Designing an antibody Fv against ribonuclease VapC

The target, ribonuclease VapC: MKILDSDHCIAILRGRLDLQMQVGATEDLAVTSVSVAELMHGANRSQRPADNLARLDVLLAALVILPFDEATARRFGVLKAALEKSGSPLHDMDLQIASIALENNAPLVTHNRRHFSRIENLTREDWLAE

The starting Fv, numbered sequentially along each chain: VH: EVQLVESGGGLVQPGGSLRLSCAASGFTFRLYDMNWVRQAPGKGLEWVSWINLFGDNAYYADSVKGRFTISRDNAKNSLSLQMNSLRDEDTAVYYCARQTPPVFGYGMDVWGQGTTVTVSS VL: DIQMTQSPSSVSASVGDRVTITCRASQGIKDWLAWYQQKPGKAPKFLIYAASRLQSGVPSRFSGSGSGTDFTLTISSLQPEDFATYYCLQLYKRPWTFGGGTKVEIK

Folding the sequences together gives this model.
Amino acid sequence: MKILDSDHCIAILRGRLDLQMQVGATEDLAVTSVSVAELMHGANRSQRPADNLARLDVLLAALVILPFDEATARRFGVLKAALEKSGSPLHDMDLQIASIALENNAPLVTHNRRHFSRIENLTREDWLAE
Amino acid sequence: EVQLVESGGGLVQPGGSLRLSCAASGFTFRLYDMNWVRQAPGKGLEWVSWINLFGDNAYYADSVKGRFTISRDNAKNSLSLQMNSLRDEDTAVYYCARQTPPVFGYGMDVWGQGTTVTVSS
Amino acid sequence: DIQMTQSPSSVSASVGDRVTITCRASQGIKDWLAWYQQKPGKAPKFLIYAASRLQSGVPSRFSGSGSGTDFTLTISSLQPEDFATYYCLQLYKRPWTFGGGTKVEIK
């Protein structure tokens, strides 16, 4: 299972990313509920919200949606405190996404390498690189 | 219940043009990517073109690139193939086909009966 | 472009026989392979997706296997309605490419 960030979800919706070359046909793809919230906000603010919500519904029907639950919240607290101690804080949404990925032992697929590089044991992939 | 019906085939001279249409019914057309596939007499299948569910991204086989244009009208549940600068080797049965499932695209599950294009002088 | 090589080009078999058809890709395609059945004058029928998963309504005597470059379609006990031409299709990278087909004929 691999977890898509919102930038990869947007690329898929626009047909600019070929999933076939990145994963096998039977591999589960997931998205966090935190990223779903970001995608829903963007769609509802857009110039064509009905169209963009319909596109998003098509994508979400094909993905496993991973919650921010008690286990991930406990990991978030540990991770946030550690990053503050090291002088390398991150925004809470990014830490929530990372905590979900770590708790599920799944790679995070994101174009935002620098934000997530400071998180130990987080496997990252980038399908939008050049 | 789920149907695709091609039309617009016929006899045309080399260098001519033809527009194929495909009418979709029995499913929510706007949720599916669509394809054209052709088969020359006595030959195998050849993929021709693909268009995404929104109609804003398309790909073509090298043999037709620059001559054929795929388009769709989601309000009318129709797929089209504009064929220009036709050649003898374009003679085939042309099928429209629905890509399934949405997003991942494992294959083409619903096919039309096909429409015949004959390019000859 | 990814070349798909099917073998054999034809096979003669009797009802009840086990028939095996192979498909080889010119490069790795993971499991992005489909199998189709086509009878003369008809559109292709979707049999197998993701190399090994049966499409709804396809009899269990059909099975698919393989990943990477080498793929197999097997009919465990050939029935009269199975005499047809079979095609593989790769859906890994555009342009999508079909194999050349394997004609299964009655002996």
């Amino acid at each position: 299972m691999k977890i898509l960030d919102s930038d990869h979800c947007i690329a898929i919706l626009r047909g600019r990313l070929d999933l076939q070359m990145q994963v096998g046909a039977t591999e589960d793809l997931a998205v966090t509920s935190v990223s779903v919230a970001e995608l829903m906000h963007g769609a509802n603010r857009s110039q064509r919200p009905a169209d963009n919500l319909a596109r998003l519904d098509v994508l979400l029907a094909a993905l496993v949606i991973l919650p921010f639950d008690e286990a991930t919240a406990r990991r978030f607290g540990v991770l946030k405190a550690a990053l503050e101690k090291s002088g390398s804080p991150l925004h809470d949404m990014d830490l929530q996404i990372a905590s979900i990925a770590l708790e599920n032992n799944a790679p995070l697929v994101t174009h935002n390498r620098r934000h997530f590089s400071r998180i130990e044991n987080l496997t990252r992939e980038d399908w939008l690189a050049e | 219940e789920v149907q695709l019906v091609e039309s617009g085939g016929g006899l045309v001279q080399p260098g001519g043009s033809l527009r194929l249409s495909c009418a979709a019914s029995g499913f929510t057309f706007r949720l599916y990517d669509m394809n054209w596939v052709r088969q020359a007499p006595g030959k195998g299948l050849e993929w021709v073109s693909w268009i995404n569910l929104f109609g804003d991204n398309a790909y073509y086989a090298d043999s037709v690139k620059g001559r054929f244009t795929i388009s769709r009208d989601n309000a009318k549940n129709s797929l089209s193939l504009q064929m220009n600068s036709l050649r003898d080797e374009d003679t085939a049965v042309y099928y429209c086909a629905r890509q399934t499932p949405p997003v991942f695209g494992y294959g083409m599950d619903v096919w039309g009966q096909g429409t015949t294009v004959t390019v000859s002088s | 472009d990814i070349q798909m090589t099917q073998s054999p080009s034809s096979v003669s078999a009797s009802v009840g026989d086990r028939v095996t058809i192979t498909c080889r890709a010119s490069q790795g395609i993971k499991d992005w392979l489909a199998w189709y059945q086509q009878k003369p004058g008809k559109a292709p029928k979707f049999l197998i997706y993701a190399a090994s998963r049966l499409q709804s309504g396809v009899p269990s005597r059909f099975s698919g296997s393989g990943s990477g470059t080498d793929f197999t379609l097997t009919i465990s006990s050939l029935q009269p309605e199975d005499f047809a031409t079979y095609y593989c299709l790769q859906l890994y990278k555009r342009p999508w490419t079909f194999g050349g087909g394997t004609k299964v004929e009655i002996k």

Every gain, loss and tie reported here, like every structure, was computed rather than measured.

1. The first trial assessed H:Val103Ile (H: and L: mark the binder's heavy and light chains; target residues have no prefix), and the binder was predicted to perform like the starting design. In CDR-H3, valine had rested against Val58 and Leu59 on a target helix. The longer isoleucine kept Leu59 but exchanged Val58 for Leu19, apparently an even trade of hydrophobic contacts. The edit was not kept.

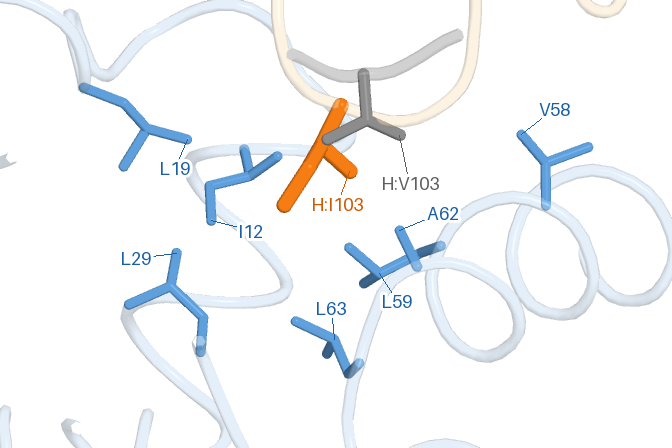
H:Val103Ile near target Leu19, Val58 and Leu59, with the old side chain gray, the new one orange and target residues blue. In every panel, a dashed line is a polar contact in that particular model; the description keeps to bonds found in a majority of the models.

2. The L:Leu91Tyr/L:Trp96Lys variant was set against the starting design, and its predicted binding was far inferior. In CDR-L3, L:Leu91 had only grazed Gln20, and L:Trp96 had made no lasting target contact. The variant could not be placed reliably on the target, so contacts did not explain the loss. These residues may have supported the shape of the binding loops. Both edits were dropped.

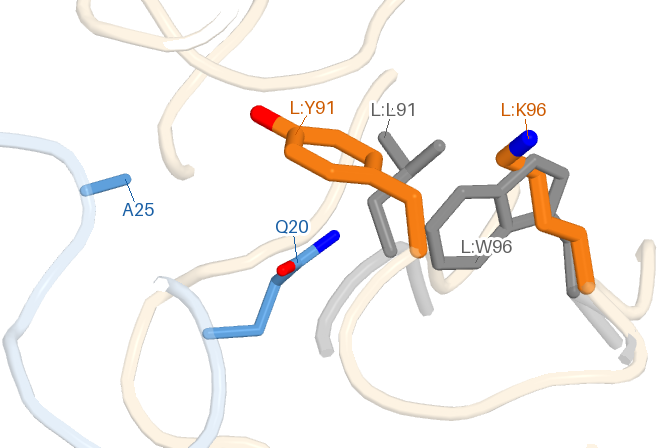
L:Leu91Tyr/L:Trp96Lys, shown with target Gln20 and Ala25.

3. Next under evaluation was L:Lys30Arg/L:Tyr92Phe, modelled to bind about as tightly as the starting design. In CDR-L1, lysine had lain against Val23 and Gly24, whereas arginine hydrogen-bonded to the Met21 backbone. In CDR-L3, phenylalanine kept tyrosine's contacts with Gln20 and Met21, suggesting that the hydroxyl mattered little. L:Asp31 lost its hydrogen bond to Thr26, perhaps offsetting the new one. Neither edit was kept.

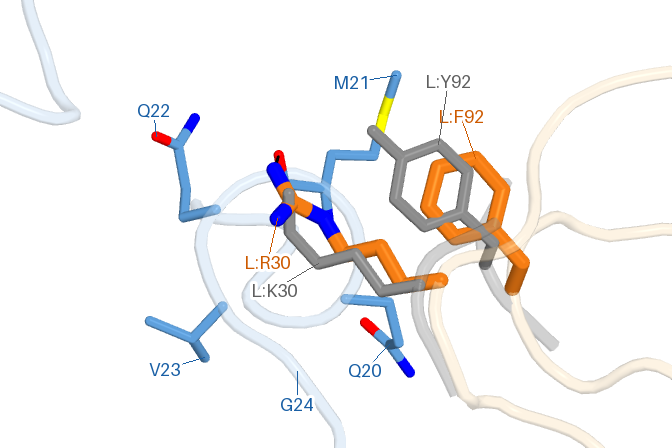
L:Lys30Arg/L:Tyr92Phe beside the target stretch from Gln20 to Gly24.

4. After L:Asp31Thr/L:Arg53Tyr, the binder was expected to bind far more loosely than the starting design. The CDR-L1 aspartate had fitted against Gly24 and Ala25, hydrogen-bonding to the Ala25 backbone and to Thr26, which the CDR-L2 arginine also touched. No dependable model of the new complex emerged. Disrupting the polar hold on this target loop was a plausible cause, though neither edit could be singled out. Both were discarded.

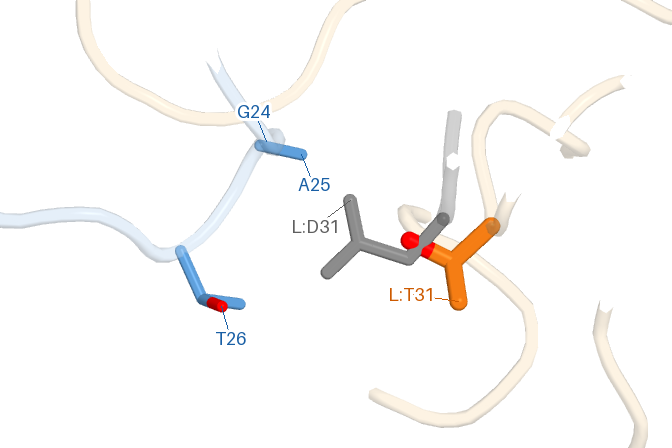
L:Asp31Thr beside target Gly24, Ala25 and Thr26.

5. This trial assessed L:Tyr92Val; the binder was predicted to match the starting design. The small, branched valine still met Gln20 but no longer reached Met21. An aromatic ring therefore seemed dispensable at this CDR-L3 position, although removing it brought no advantage, and tyrosine stayed.

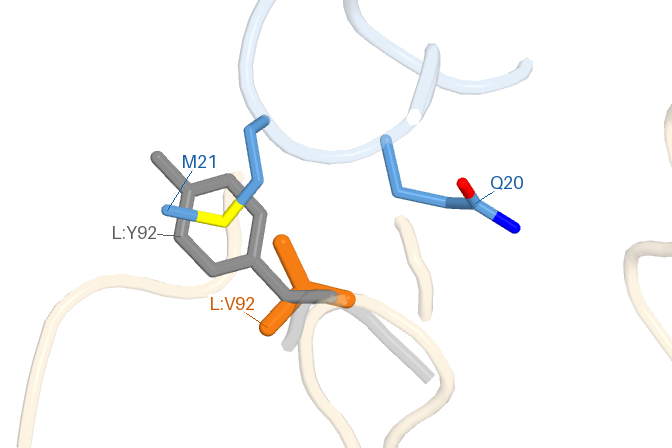
L:Tyr92Val with target Gln20 and Met21.

6. The H:Gly105Asn variant was compared with the starting design, and its computed binding was superior. Glycine had made no stable target contact from CDR-H3, whereas asparagine settled against Gln20. Nearby, H:Val103 shifted from Val58 to Leu19, while H:Phe104 lost Ala62 and L:Lys30 lost Gly24. The gain may have come from giving the polar glutamine a compatible neighbor, or from restraining a loop that glycine had left flexible. This became the best design so far.

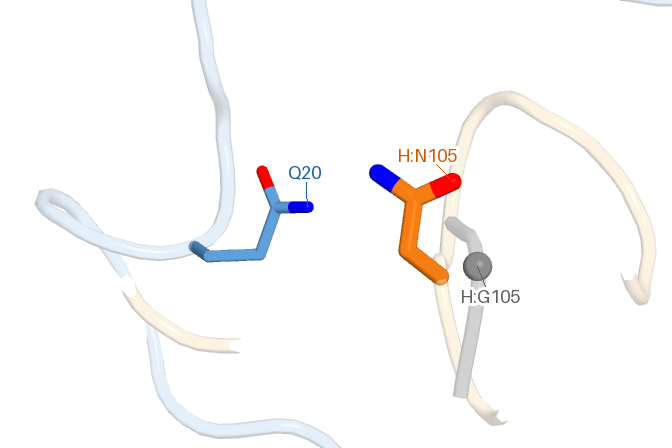
H:Gly105Asn next to target Gln20.

7. Evaluation turned to H:Thr28Asp/H:Arg30Ser, which gave a tighter predicted binder than the best design so far. In CDR-H1, neither threonine nor aspartate at H:28 engaged the target steadily. H:Arg30 had merely brushed Ala54, but serine used its backbone to hydrogen-bond to Arg55, and H:Leu31 gained contact with Arg55 too. Both edits made the loop's charge more negative, which may have eased its approach to that arginine. Their contributions could not be separated, and both were carried forward.

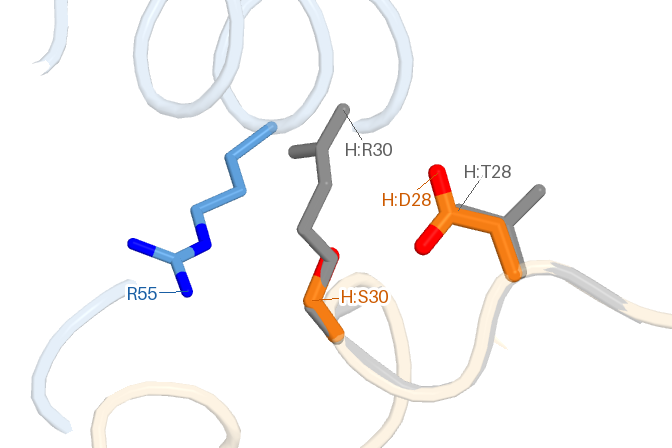
H:Thr28Asp/H:Arg30Ser near target Arg55, with the old binder laid onto the new pose.

8. With H:Pro101Val/L:Trp32Ile, binding was expected to be much weaker than in the best design so far. In CDR-L1, tryptophan had covered Gln20, Gly24 and Ala25 and hydrogen-bonded to the backbones of Gln20 and Val23. Isoleucine, whose side chain has no donor, kept the packing but lost those bonds. In CDR-H3, valine lost proline's faint contact with Val58, H:Val103 left Leu19 and Leu63, and H:Phe104 left Val23. The missing bonds, a disturbed CDR-H3 or both could have been responsible. The pair was dropped.

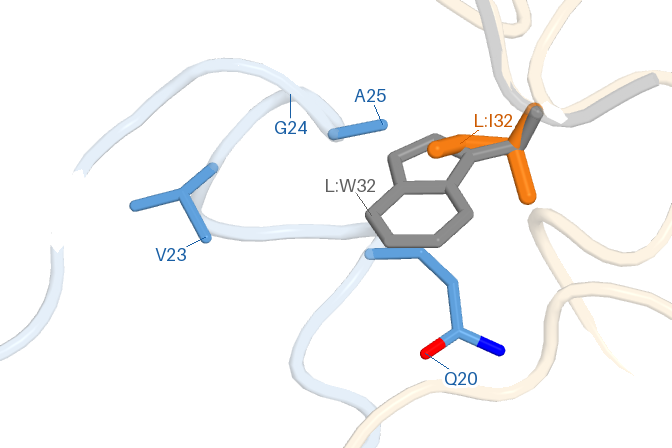
L:Trp32Ile with target Gln20, Val23, Gly24 and Ala25.

9. This trial assessed H:Ser30Leu/L:Lys93Arg; the binder was predicted to outperform the best design so far. Leucine preserved the backbone hydrogen bond to Arg55 and added packing against Asp51 and Arg55. Even charged residues have methylene groups on which a nonpolar side chain can rest. In CDR-L3, arginine touched Met21 as lysine had, while elsewhere H:Tyr106 lost its bond to the Ala25 backbone. The contacts pointed toward leucine, but this trial alone could not assign credit. Both edits were kept.

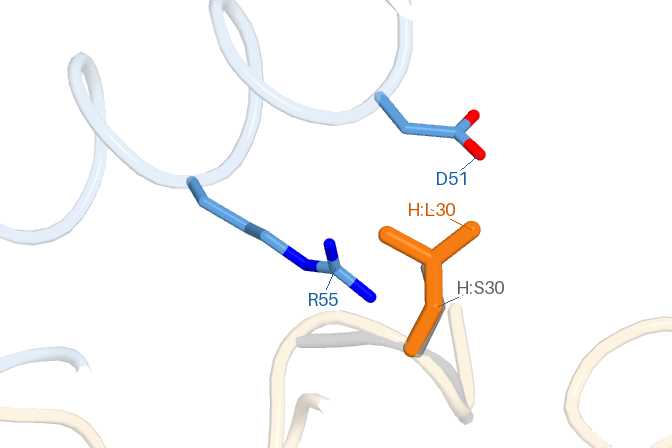
H:Ser30Leu beside target Asp51 and Arg55.

10. The H:Asn57His/H:Phe104Leu variant was set against the best design so far, and its predicted binding was about the same. In CDR-H2, asparagine had hydrogen-bonded to the backbones of Arg14 and Gly15; histidine instead lay against Arg16 and bonded to it. In CDR-H3, leucine retained Leu19 but lacked phenylalanine's reach to Val23 and Leu29. H:Asn105 lost a backbone bond to Gln20, while H:Tyr106 regained Ala25 and L:Arg53 regained Thr26. Gains and losses apparently balanced, and neither edit was adopted.

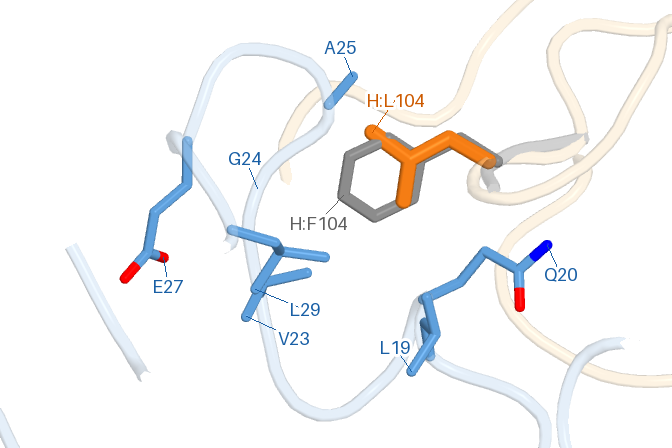
H:Phe104Leu among target residues including Leu19, Val23 and Leu29.

11. Next under evaluation was H:Leu30Ser, modelled to bind more loosely than the best design so far. Serine kept the backbone bond to Arg55 but gave up the packing against Asp51 and Arg55. Elsewhere, H:Asn52 lost its packing with Arg14, H:Asn105 traded its bond to Gln20 for packing, and H:Tyr106 recovered its bond to Ala25. Because L:Arg93 remained, this reversion isolated the value of leucine, which probably lay in covering the helix surface. Leucine stayed.

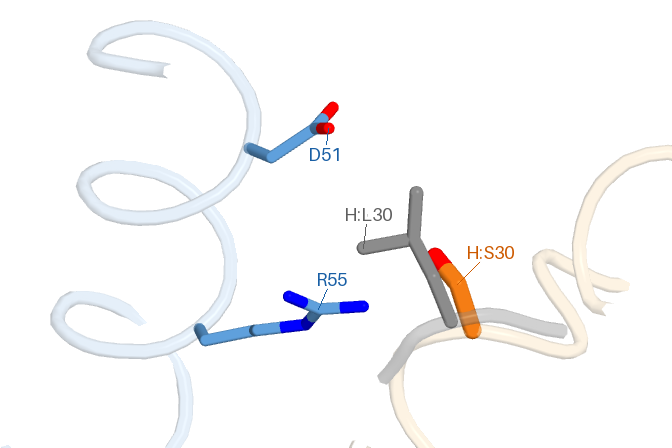
H:Leu30Ser beside target Asp51 and Arg55.

12. After H:Pro101Val/H:Val103Thr, the binder was expected to bind less tightly than the best design so far. H:Val101 made fuller contact with Val58 than proline had. At H:103, valine had nestled among Leu19, Ala62 and Leu63, whereas threonine met Leu59 and Ala62. H:Phe104 lost Val23 and H:Asn105 lost its bond to Gln20, although H:Tyr106 regained Ala25. Threonine resembles valine in shape, but its hydroxyl may have been costly to bury in this nonpolar patch; removing proline may also have loosened CDR-H3. Neither edit was kept.

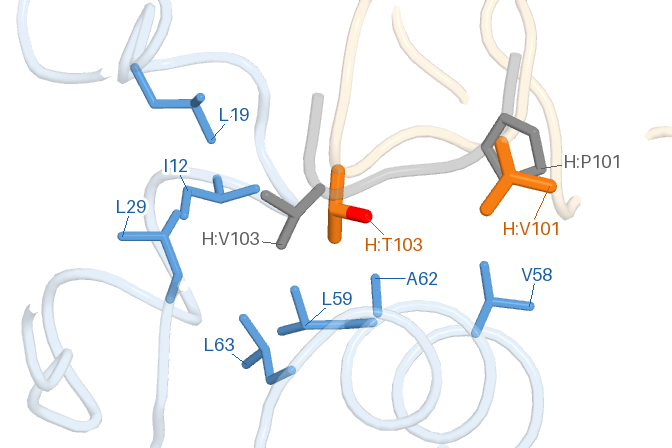
H:Pro101Val/H:Val103Thr with target Leu19, Val58, Leu59, Ala62 and Leu63.

13. This trial assessed H:Leu30Arg/H:Asn52Tyr; the binder was predicted to fall far short of the best design so far. Arginine formed a salt bridge with Asp51 but lost leucine's hold on Arg55. In CDR-H2, asparagine had engaged only Arg14, whereas tyrosine bonded to the backbones of Ile12, Leu13 and Arg14 and spread across Leu13 to Gly15. Meanwhile, H:Leu31 lost contact with Arg55, H:Leu53 lost its backbone bond to that residue, and H:Trp50 left Gly15. The larger side chains may have won their contacts by displacing their neighbors. Both were discarded.

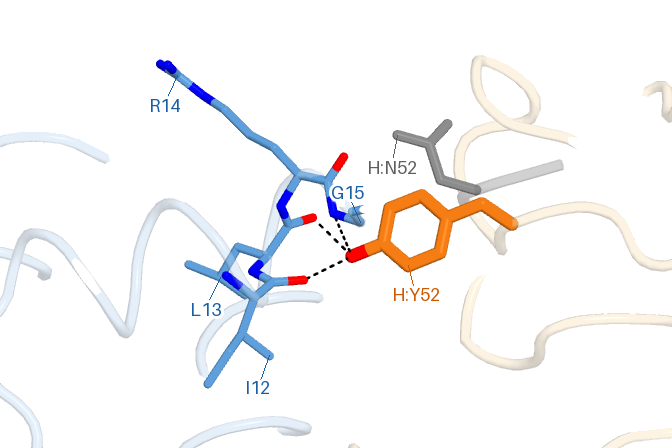
H:Asn52Tyr alongside target Ile12, Leu13, Arg14 and Gly15.

14. The H:Phe104Gly/L:Trp32Tyr variant was compared with the best design so far, and its computed binding was far inferior. Glycine abandoned phenylalanine's contacts with Leu19, Val23 and Leu29. Tyrosine still covered tryptophan's patch and bonded to the backbone from Val23 to Ala25, while H:Asn105 and L:Lys30 gained bonds to Gln20. However, H:Leu30 lost Asp51 and its bond to Arg55, and H:Trp50 lost Gly15. The new polar contacts probably could not replace the buried ring, though neither edit was tested alone. The pair was dropped.

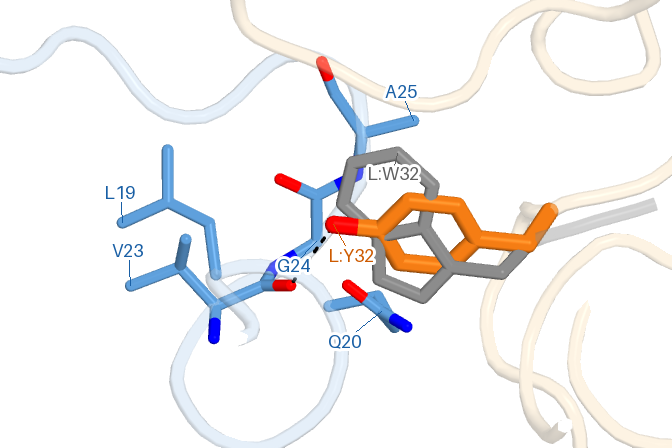
L:Trp32Tyr with target Leu19, Gln20, Val23, Gly24 and Ala25.

15. Evaluation turned to H:Phe104Leu/L:Tyr92Trp, which gave a much looser predicted binder than the best design so far. Leucine again reached only Leu19, and tryptophan kept Met21 but lost Gln20. H:Leu30 left Asp51 and L:Asp31 left Gly24, although H:Tyr106 and L:Arg53 regained the target. The same leucine had been tolerated in trial 10, so suspicion fell on the bulky tryptophan or on the combination, unless H:Asn57His had masked a cost there. Neither edit was kept.

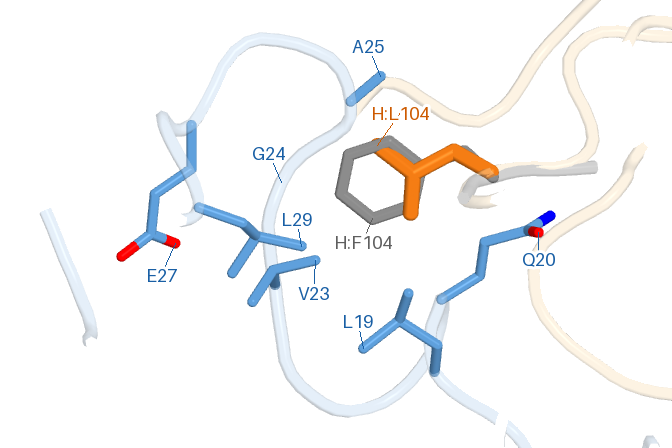
H:Phe104Leu near target Leu19, Gln20, Val23 and Leu29.

16. After H:Leu31Glu, the binder was expected to bind more loosely than the best design so far. This CDR-H1 leucine had spanned Ala54, Arg55 and Val58, whereas glutamate touched only Val58 and formed no salt bridge with Arg55. A charge without a partner seemed a poor substitute for nonpolar coverage of the helix, and leucine stayed.

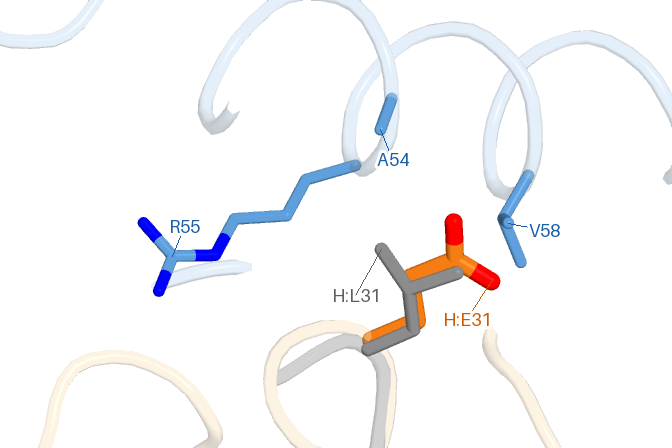
H:Leu31Glu facing target Ala54, Arg55 and Val58.

The best design overall came from trial 9 and was predicted to bind far better than the start, with a confidently modelled interface. It carried H:Thr28Asp/H:Arg30Leu/H:Gly105Asn/L:Lys93Arg.

Its sequence: VH: EVQLVESGGGLVQPGGSLRLSCAASGFDFLLYDMNWVRQAPGKGLEWVSWINLFGDNAYYADSVKGRFTISRDNAKNSLSLQMNSLRDEDTAVYYCARQTPPVFNYGMDVWGQGTTVTVSS VL: DIQMTQSPSSVSASVGDRVTITCRASQGIKDWLAWYQQKPGKAPKFLIYAASRLQSGVPSRFSGSGSGTDFTLTISSLQPEDFATYYCLQLYRRPWTFGGGTKVEIK

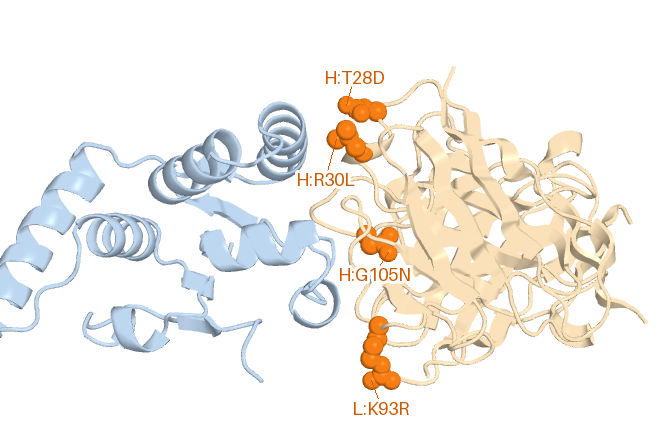
The whole final complex, with the target pale blue, the binder pale orange and side chains that differ from the start as orange spheres.

On the target helix from Asp51 to Val58, the predictions favored leucines at H:30 and H:31, despite the charges nearby. CDR-H2 completed that side, with H:Leu53 and H:Phe54 against Arg55, H:Asp56 in a salt bridge with Arg14, and the compact H:Asn52 and H:Asn57 bonding to the target backbone around Arg14.

For the hydrophobic patch of Leu19, Val23, Leu29, Ala62 and Leu63, they favored a nonpolar side chain at H:103 and a large hydrophobic one at H:104, followed by asparagine at H:105 to meet Gln20. From Gln20 to Ala25, they favored retaining L:Asp31 and L:Trp32 as hydrogen-bonding partners for the backbone. L:Arg94 paired with Asp18 and L:Arg93 touched Met21, while L:92 accepted tyrosine, phenylalanine or valine.

The predictions argued against serine at H:30 and glutamate at H:31. Less certainly, because the edits came in pairs, they also argued against polarity at H:103, glycine at H:104, extra bulk at H:52 or L:92, and replacing H:Pro101, L:Leu91 or L:Trp96 merely because they made little contact with the target.